# Swaps in an antibody against a PemK/MazF toxin

The antibody covers a surface of strands and loops on a bacterial PemK/MazF family toxin, from a type II toxin-antitoxin system, where exposed leucines and prolines lie among arginines and small polar residues. All structures and binding changes here are computed, not measured.

Target sequence: MTGSSDQPFIRRDVVLVNFLFSEETGSKRRPVLVLSSPEYHQGRQESVVAAVTSNTRRVLPGDLLMDDWEHAGLPLPSVVTGIIRTIKQGMIERKLGQVSDKDMANVEINLINTLGLKG

Starting antibody Fv: VH: QVQLVQSGAEVKKPGASVKVSCKAFGYTFIHFSIHWVRQAPGQGLEWVGWIDPESGETNYAQKFQGRVTMTRDTSISTAYMELSRLRSDDTAVYYCARGGFDRGILNIWGQGTMVTVSS VL: DIQMTQSPSSVSASVGDRVTIACRASESIDDKLNWYQQRPGKAPQLLIYAASNLYSGVPSRFSGSGSGTDFTLTINSLQPEDFATYYCQQGKEDPLTFGGGTKLEIK

Folding the sequences together gives this model.
Amino acid sequence: MTGSSDQPFIRRDVVLVNFLFSEETGSKRRPVLVLSSPEYHQGRQESVVAAVTSNTRRVLPGDLLMDDWEHAGLPLPSVVTGIIRTIKQGMIERKLGQVSDKDMANVEINLINTLGLKG
Amino acid sequence: QVQLVQSGAEVKKPGASVKVSCKAFGYTFIHFSIHWVRQAPGQGLEWVGWIDPESGETNYAQKFQGRVTMTRDTSISTAYMELSRLRSDDTAVYYCARGGFDRGILNIWGQGTMVTVSS
Amino acid sequence: DIQMTQSPSSVSASVGDRVTIACRASESIDDKLNWYQQRPGKAPQLLIYAASNLYSGVPSRFSGSGSGTDFTLTINSLQPEDFATYYCQQGKEDPLTFGGGTKLEIK
Repeated sequence: MTGSSDQPFIRRDVVLVNFLFSEETGSKRRPVLVLSSPEYHQGRQESVVAAVTSNTRRVLPGDLLMDDWEHAGLPLPSVVTGIIRTIKQGMIERKLGQVSDKDMANVEINLINTLGLKG
Repeated sequence: QVQLVQSGAEVKKPGASVKVSCKAFGYTFIHFSIHWVRQAPGQGLEWVGWIDPESGETNYAQKFQGRVTMTRDTSISTAYMELSRLRSDDTAVYYCARGGFDRGILNIWGQGTMVTVSS
Repeated sequence: DIQMTQSPSSVSASVGDRVTIACRASESIDDKLNWYQQRPGKAPQLLIYAASNLYSGVPSRFSGSGSGTDFTLTINSLQPEDFATYYCQQGKEDPLTFGGGTKLEIK
């Protein structure tokens, strides 16, 4: 892997994350959408992300079926799920692309609703 | 648009080698695997192997071990498959196809390259 | 290696018919079954991935189901452009393996 892990990851980036599972000796690579700001990333090791899945048959409240998944660097039709996680920045292997303005705006609407925030 | 464009048809004699190229357009070449699949005239599909364009790692079907070499040139986003010691039953259309994060899903296919082996 | 058995090897049907194609794996492949359409003289094209997910641009008359070892592809309301050969393929482990194909002929 040349160069991708030494780039700063910022909000809107679709990145590939390596998850290690304690019940198994293996790992799984999964795309996630970076939600947290560059300011959040300063002085800490964490990033807040939304899980991304290619399972498009089960779209739940808070999920976004992406219009522009291919331009975001994803290989299959994809959903930005409402499953929000904190991960370590060091788990990020590479940047795949960025979500489009349209898709990101809809993700933000979904986050506001999911978290019960007033805009 | 995302596509794979292959080199043109080849006619070879038994014992020769052939090298087929597969140029990627519209996506970041090193992000996804390239698989090679062949189809003899009137027959089904047969997996030959894959290459990881970033690392150059390969995995070949046992049937082709020792006769196939897969390489790539990341500077021109091109994968190659070379098959040596050709025999008449190697006559087939050879396809390249892009794998995703789940290597086993072949979502974009090249147009195919006919390789004919005859004396 | 995981063997993929596809049936029937061919089927004739009329426009508007419902067609079902079966695929069986020699061992469990979870949901890691993909379906491809190959029109005469053309490269295969992905239709369905992970047993039941439609790939981009695939008409909704196509559907897939199953898990483990038994899978089906269903075409509702068959159209003339659906004349093709259909392949299943397991994506769980190398070597990737394909079913023998089902040639769909339209009456």

Numbering runs sequentially along each chain. Each step modifies the baseline, the best design so far.

1. The first step combines heavy-chain G104R with light-chain S52A/D94E. Of the old residues, only Ser52 has a steady contact, against target Arg57. Predicted binding after these swaps is stronger, and all three enter the baseline. Ala52 still rests on Arg57, while Arg104 and Glu94 find no lasting partner, so the contacts do not explain the gain.

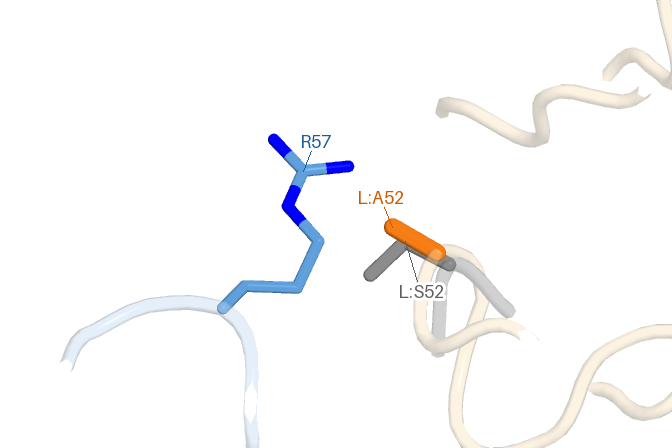
Light-chain S52A beside target Arg57, with the old side chain gray, the new one orange and the target blue. Each close-up shows one of several predicted models, with close polar atoms joined by dashes; only those that persist from model to model count as bonds in the text.

2. Heavy-chain I105L and light-chain S56I replace residues lying against target Leu76 and Trp69, respectively. Basically, the pair pushes predicted binding sharply downward, and the baseline stays. The variant has no reliable placement on the target. Altered branching at 105 or extra bulk at 56 could spoil the fit.

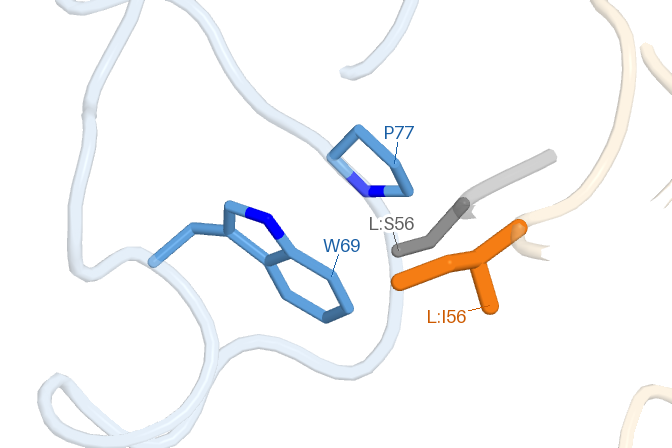
Light-chain S56I with target Trp69 and Pro77.

3. Heavy-chain G99A and light-chain L54R change a glycine without steady contacts and a leucine that grazes target Pro77. In predicted binding, these swaps leave the antibody about on par with the baseline, and neither is kept. Ala99 gains no partner and Arg54 likewise only grazes Pro77, suggesting that both positions contribute little directly.

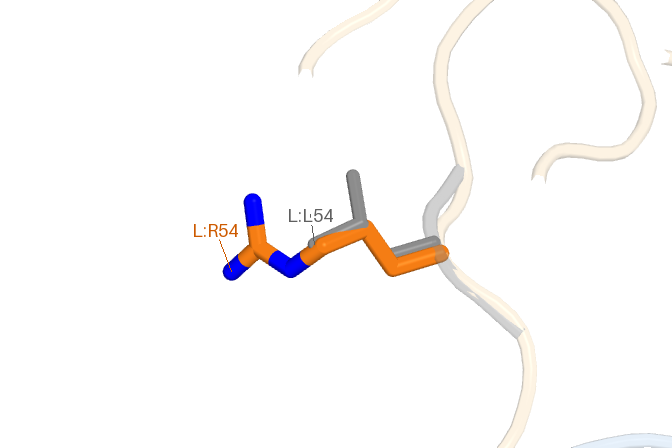
Light-chain L54R, with no target residue near enough to draw.

4. Light-chain N53V/S56G alters CDR-L2, where Asn53 hydrogen-bonds to the backbone of target Thr56 and Arg57, and Ser56 meets target Trp69. This variant is predicted to bind far less strongly and is dropped. No dependable pose emerges. Valine's side chain cannot hydrogen-bond and glycine has none to pack, so either loss could be responsible.

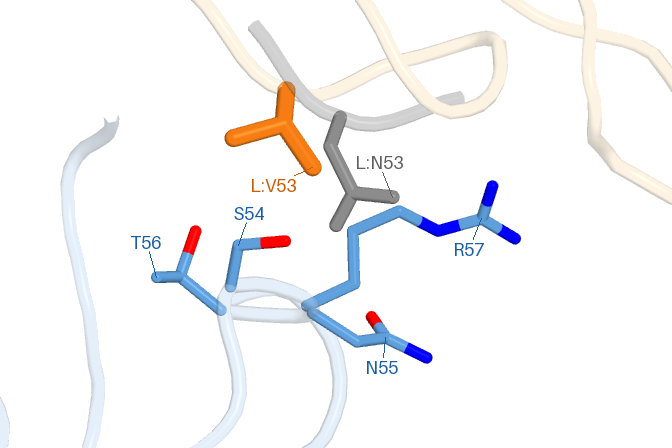
Light-chain N53V beside the target loop from Ser54 to Arg57.

5. Heavy-chain S33D puts an acid at a CDR-H1 position with no steady target contact. Modelled binding after S33D is weaker, so serine stays. Asp33 only brushes target Arg29, and heavy-chain Val2 loses its contact with target Glu70. The carboxylate may pay for shedding water without earning a salt bridge.

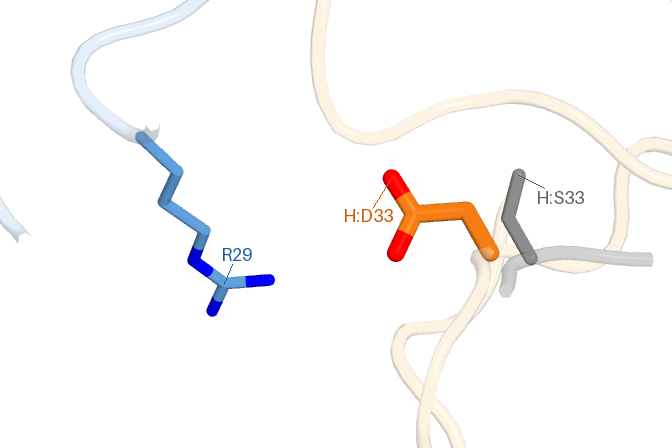
Heavy-chain S33D near target Arg29.

6. Heavy-chain N107S comes with light-chain A52S/E94L. Asn107 hydrogen-bonds to the backbone of target Pro75, Ala52 rests on target Arg57, and Glu94 has no regular partner. Basically, the trio moves computed binding almost nowhere and is not kept. Ser107 skims target Pro75 and Leu76, Ser52 hardly reaches Arg57, and Leu94 stays unengaged. Two new heavy-chain contacts may compensate: His31 bonds to the backbone of target Lys95, and Arg98 leans on Pro75.

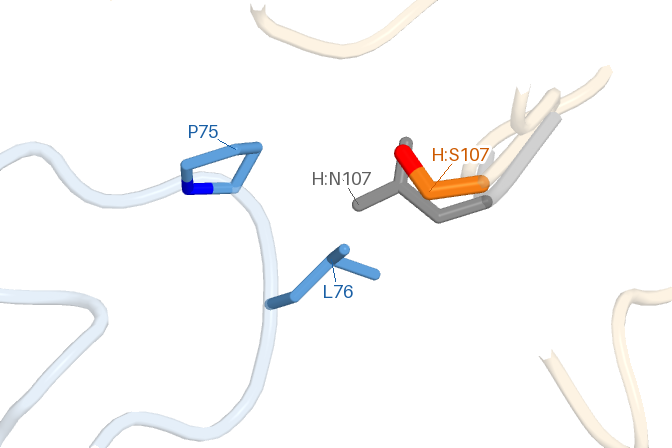
Heavy-chain N107S with target Pro75 and Leu76.

7. Heavy-chain E54D/G100W changes a CDR-H2 glutamate salt-bridged to target Arg94 and a CDR-H3 glycine that just reaches target Pro75. In terms of predicted binding, the pair makes the antibody superior to the baseline, and both swaps are kept. Asp54 retains the bridge and also packs against Arg94, while Trp100 lies on target Pro31, Leu74, Pro75 and Leu96. The pose shifts: heavy-chain Phe101 leaves the two prolines, heavy-chain Asp52 pairs with target Arg29, and CDR-H1 gains hydrogen bonds. Covering a hydrophobic patch with an indole is the likeliest benefit, though neither swap is tested alone.

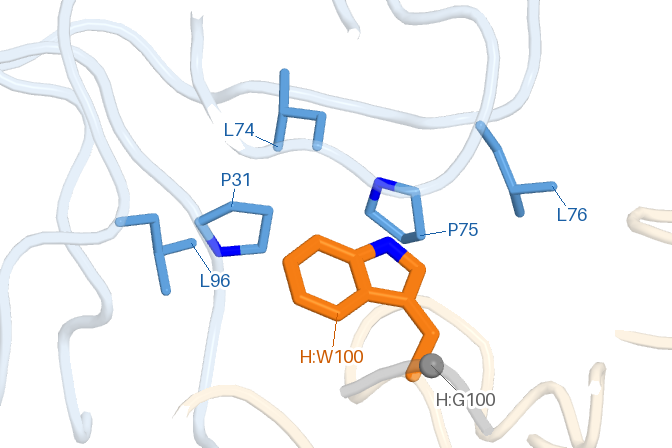
Heavy-chain G100W among target Pro31, Leu74, Pro75, Leu76 and Leu96.

8. Heavy-chain D102F replaces a CDR-H3 aspartate that touches target Pro31 and hydrogen-bonds to both the backbone and side chain of target Ser54. The D102F variant is expected to bind much less strongly, so aspartate stays. Its placement is uncertain. A phenyl ring cannot supply those bonds and may also crowd the site.

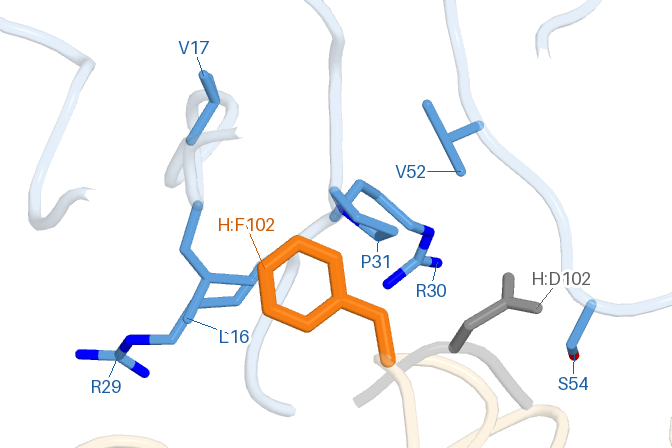
Heavy-chain D102F, overlaid on the earlier pose, near target Arg30, Pro31 and Ser54.

9. Heavy-chain D52M removes a CDR-H2 acid that bridges target Arg29 and Arg94 but sits near target Glu93. Computed binding after D52M is stronger, and the swap joins the baseline. Met52 packs along Arg29, heavy-chain Ile30 and His31 settle against Arg94, and light-chain Lys32 pairs with target Glu24, although heavy-chain Asp54 and Asp102 lose some packing. Relief from Glu93's repulsion, together with the new contacts, plausibly outweighs the two lost bridges.

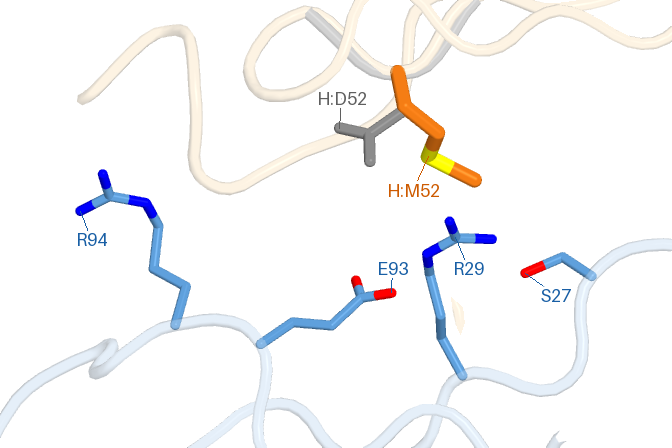
Heavy-chain D52M with target Ser27, Arg29, Glu93 and Arg94.

10. In heavy-chain F32G/F101Y/I105L, the outgoing Phe32 covers target Pro75, Phe101 packs against target Leu16 and Arg29, and Ile105 lightly touches target Ser54 and Leu76. Basically, the combination pushes predicted binding far downward and is discarded. No convincing complex forms. Removing the Phe32 ring probably costs packing, but the three effects cannot be separated here.

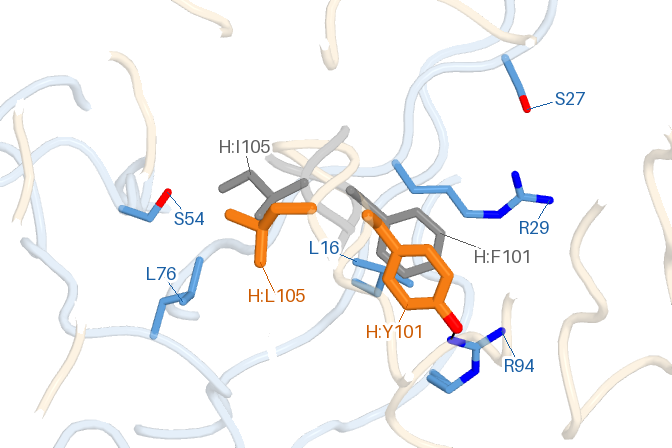
Heavy-chain F101Y/I105L with target Leu16, Arg29, Ser54 and Leu76.

11. Heavy-chain F101Y alone adds a hydroxyl to the ring on target Leu16 and Arg29. In modelled binding, it makes the antibody greatly inferior to the baseline, which stands. Tyr101 keeps both contacts, but light-chain Lys32 loses its bridge to target Glu24, and light-chain Glu94 its backbone hydrogen bond with target Thr25. Heavy-chain Arg104 also no longer sits close to target Arg30. Perhaps accommodating the hydroxyl nudges the neighbouring loops apart. This swap could by itself account for step 10.

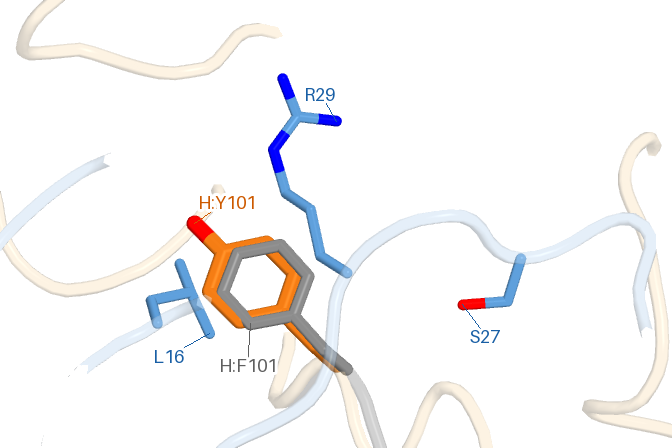
Heavy-chain F101Y with target Leu16, Ser27 and Arg29.

12. Heavy-chain H31M accompanies light-chain N53Q. His31 lies against target Arg94 and Leu96, while Asn53 hydrogen-bonds to target Thr56 and contacts target Arg57. The variant is predicted to bind far less strongly and is set aside. Met31 keeps only Leu96, and heavy-chain Ile30 also leaves Arg94. Gln53 retains its partners and adds a bond to target Asn55. Lost packing around Arg94 is therefore the likelier cause, though unproven.

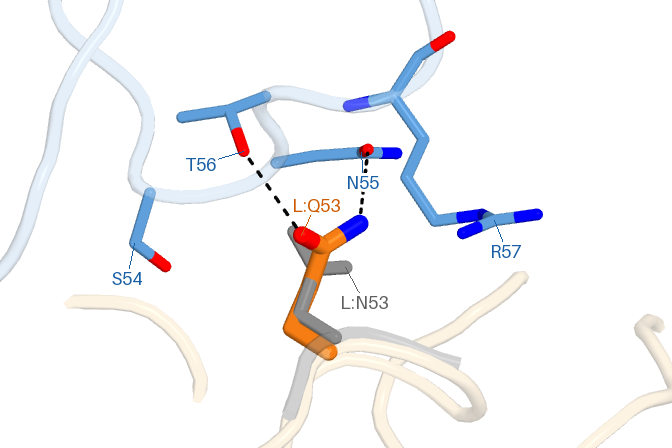
Light-chain N53Q with target Ser54, Asn55, Thr56 and Arg57.

13. Heavy-chain F101Y/D102F changes both the ring on target Leu16 and Arg29 and the aspartate bonded to target Ser54. Predicted binding after the pair is much weaker, and the baseline holds. There is no trustworthy pose to inspect. Each swap is damaging alone, and apparently neither rescues the other.

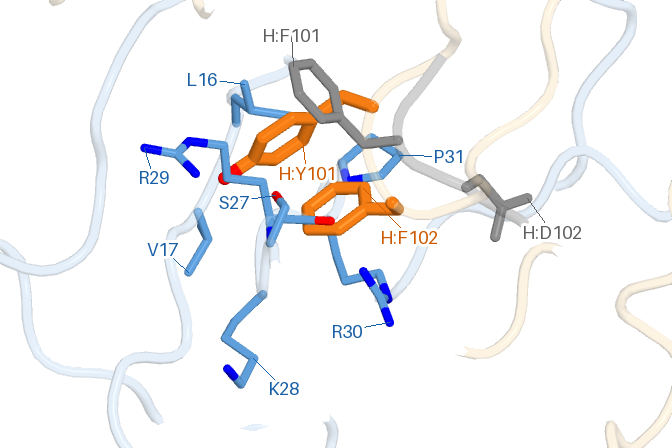
Heavy-chain F101Y/D102F, overlaid on the earlier pose, near target Leu16, Arg29 and Pro31.

14. Heavy-chain W100G/R104G restores two starting glycines. Trp100 covers target Pro31, Leu74, Pro75 and Leu96, and Arg104 now hydrogen-bonds to the backbone of target Ser27, despite target Arg30 nearby. Basically, the reversal pushes computed binding downward and is not kept. Gly100 merely grazes Pro75, and Gly104 has no steady partner. As the pose shifts, heavy-chain Phe101 returns to the prolines, while heavy-chain Met52 and Glu57 release target Arg29. The two large side chains probably help set the binding orientation, though their shares are unknown.

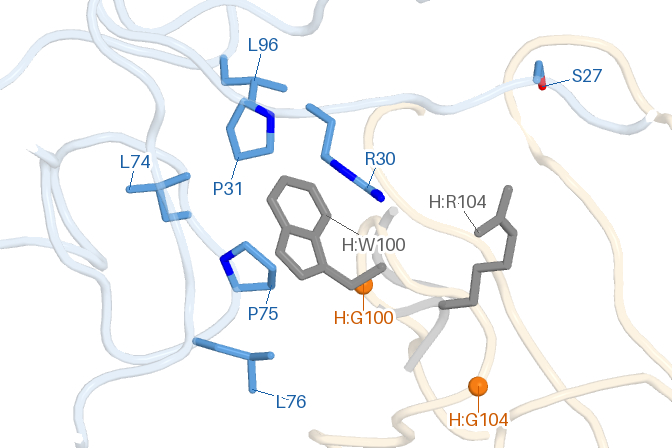
Heavy-chain W100G/R104G with target Ser27, Arg30, Pro31, Pro75 and Leu96.

The best design comes from step 9 and is predicted to bind far better than the start. It carries heavy-chain D52M/E54D/G100W/G104R and light-chain S52A/D94E.

Final sequence: VH: QVQLVQSGAEVKKPGASVKVSCKAFGYTFIHFSIHWVRQAPGQGLEWVGWIMPDSGETNYAQKFQGRVTMTRDTSISTAYMELSRLRSDDTAVYYCARGWFDRRILNIWGQGTMVTVSS VL: DIQMTQSPSSVSASVGDRVTIACRASESIDDKLNWYQQRPGKAPQLLIYAAANLYSGVPSRFSGSGSGTDFTLTINSLQPEDFATYYCQQGKEEPLTFGGGTKLEIK

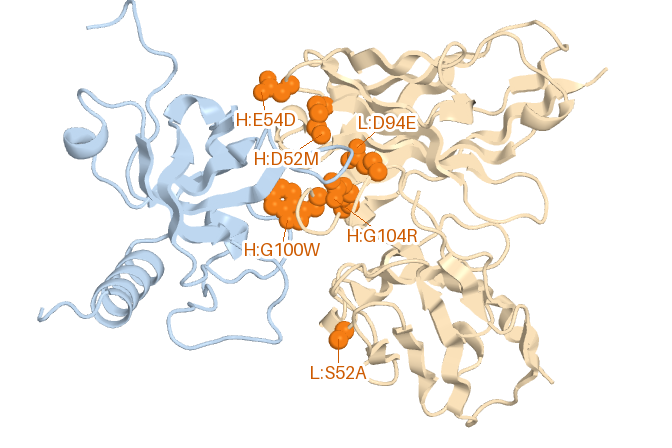
The final complex, with the target pale blue, the antibody pale orange and the changed side chains as orange spheres.

The predictions favor an interface built around heavy-chain CDR-H3: a large aromatic at 100 on the target's proline and leucine patch, phenylalanine at 101 against target Leu16 and Arg29, and aspartate at 102 bonded to target Ser54. Around target Arg29 and Arg94, they favor packing from heavy-chain Met52, Ile30 and His31, with salt bridges from heavy-chain Asp54 and Glu57. Light-chain Asn53 and Ser56 and heavy-chain Phe32 and Ile105 seem worth preserving, although that evidence, as for His31, comes only from combined swaps. The clearest things to avoid, all in the heavy chain, are tyrosine at 101, phenylalanine at 102, and aspartate at 33 or 52.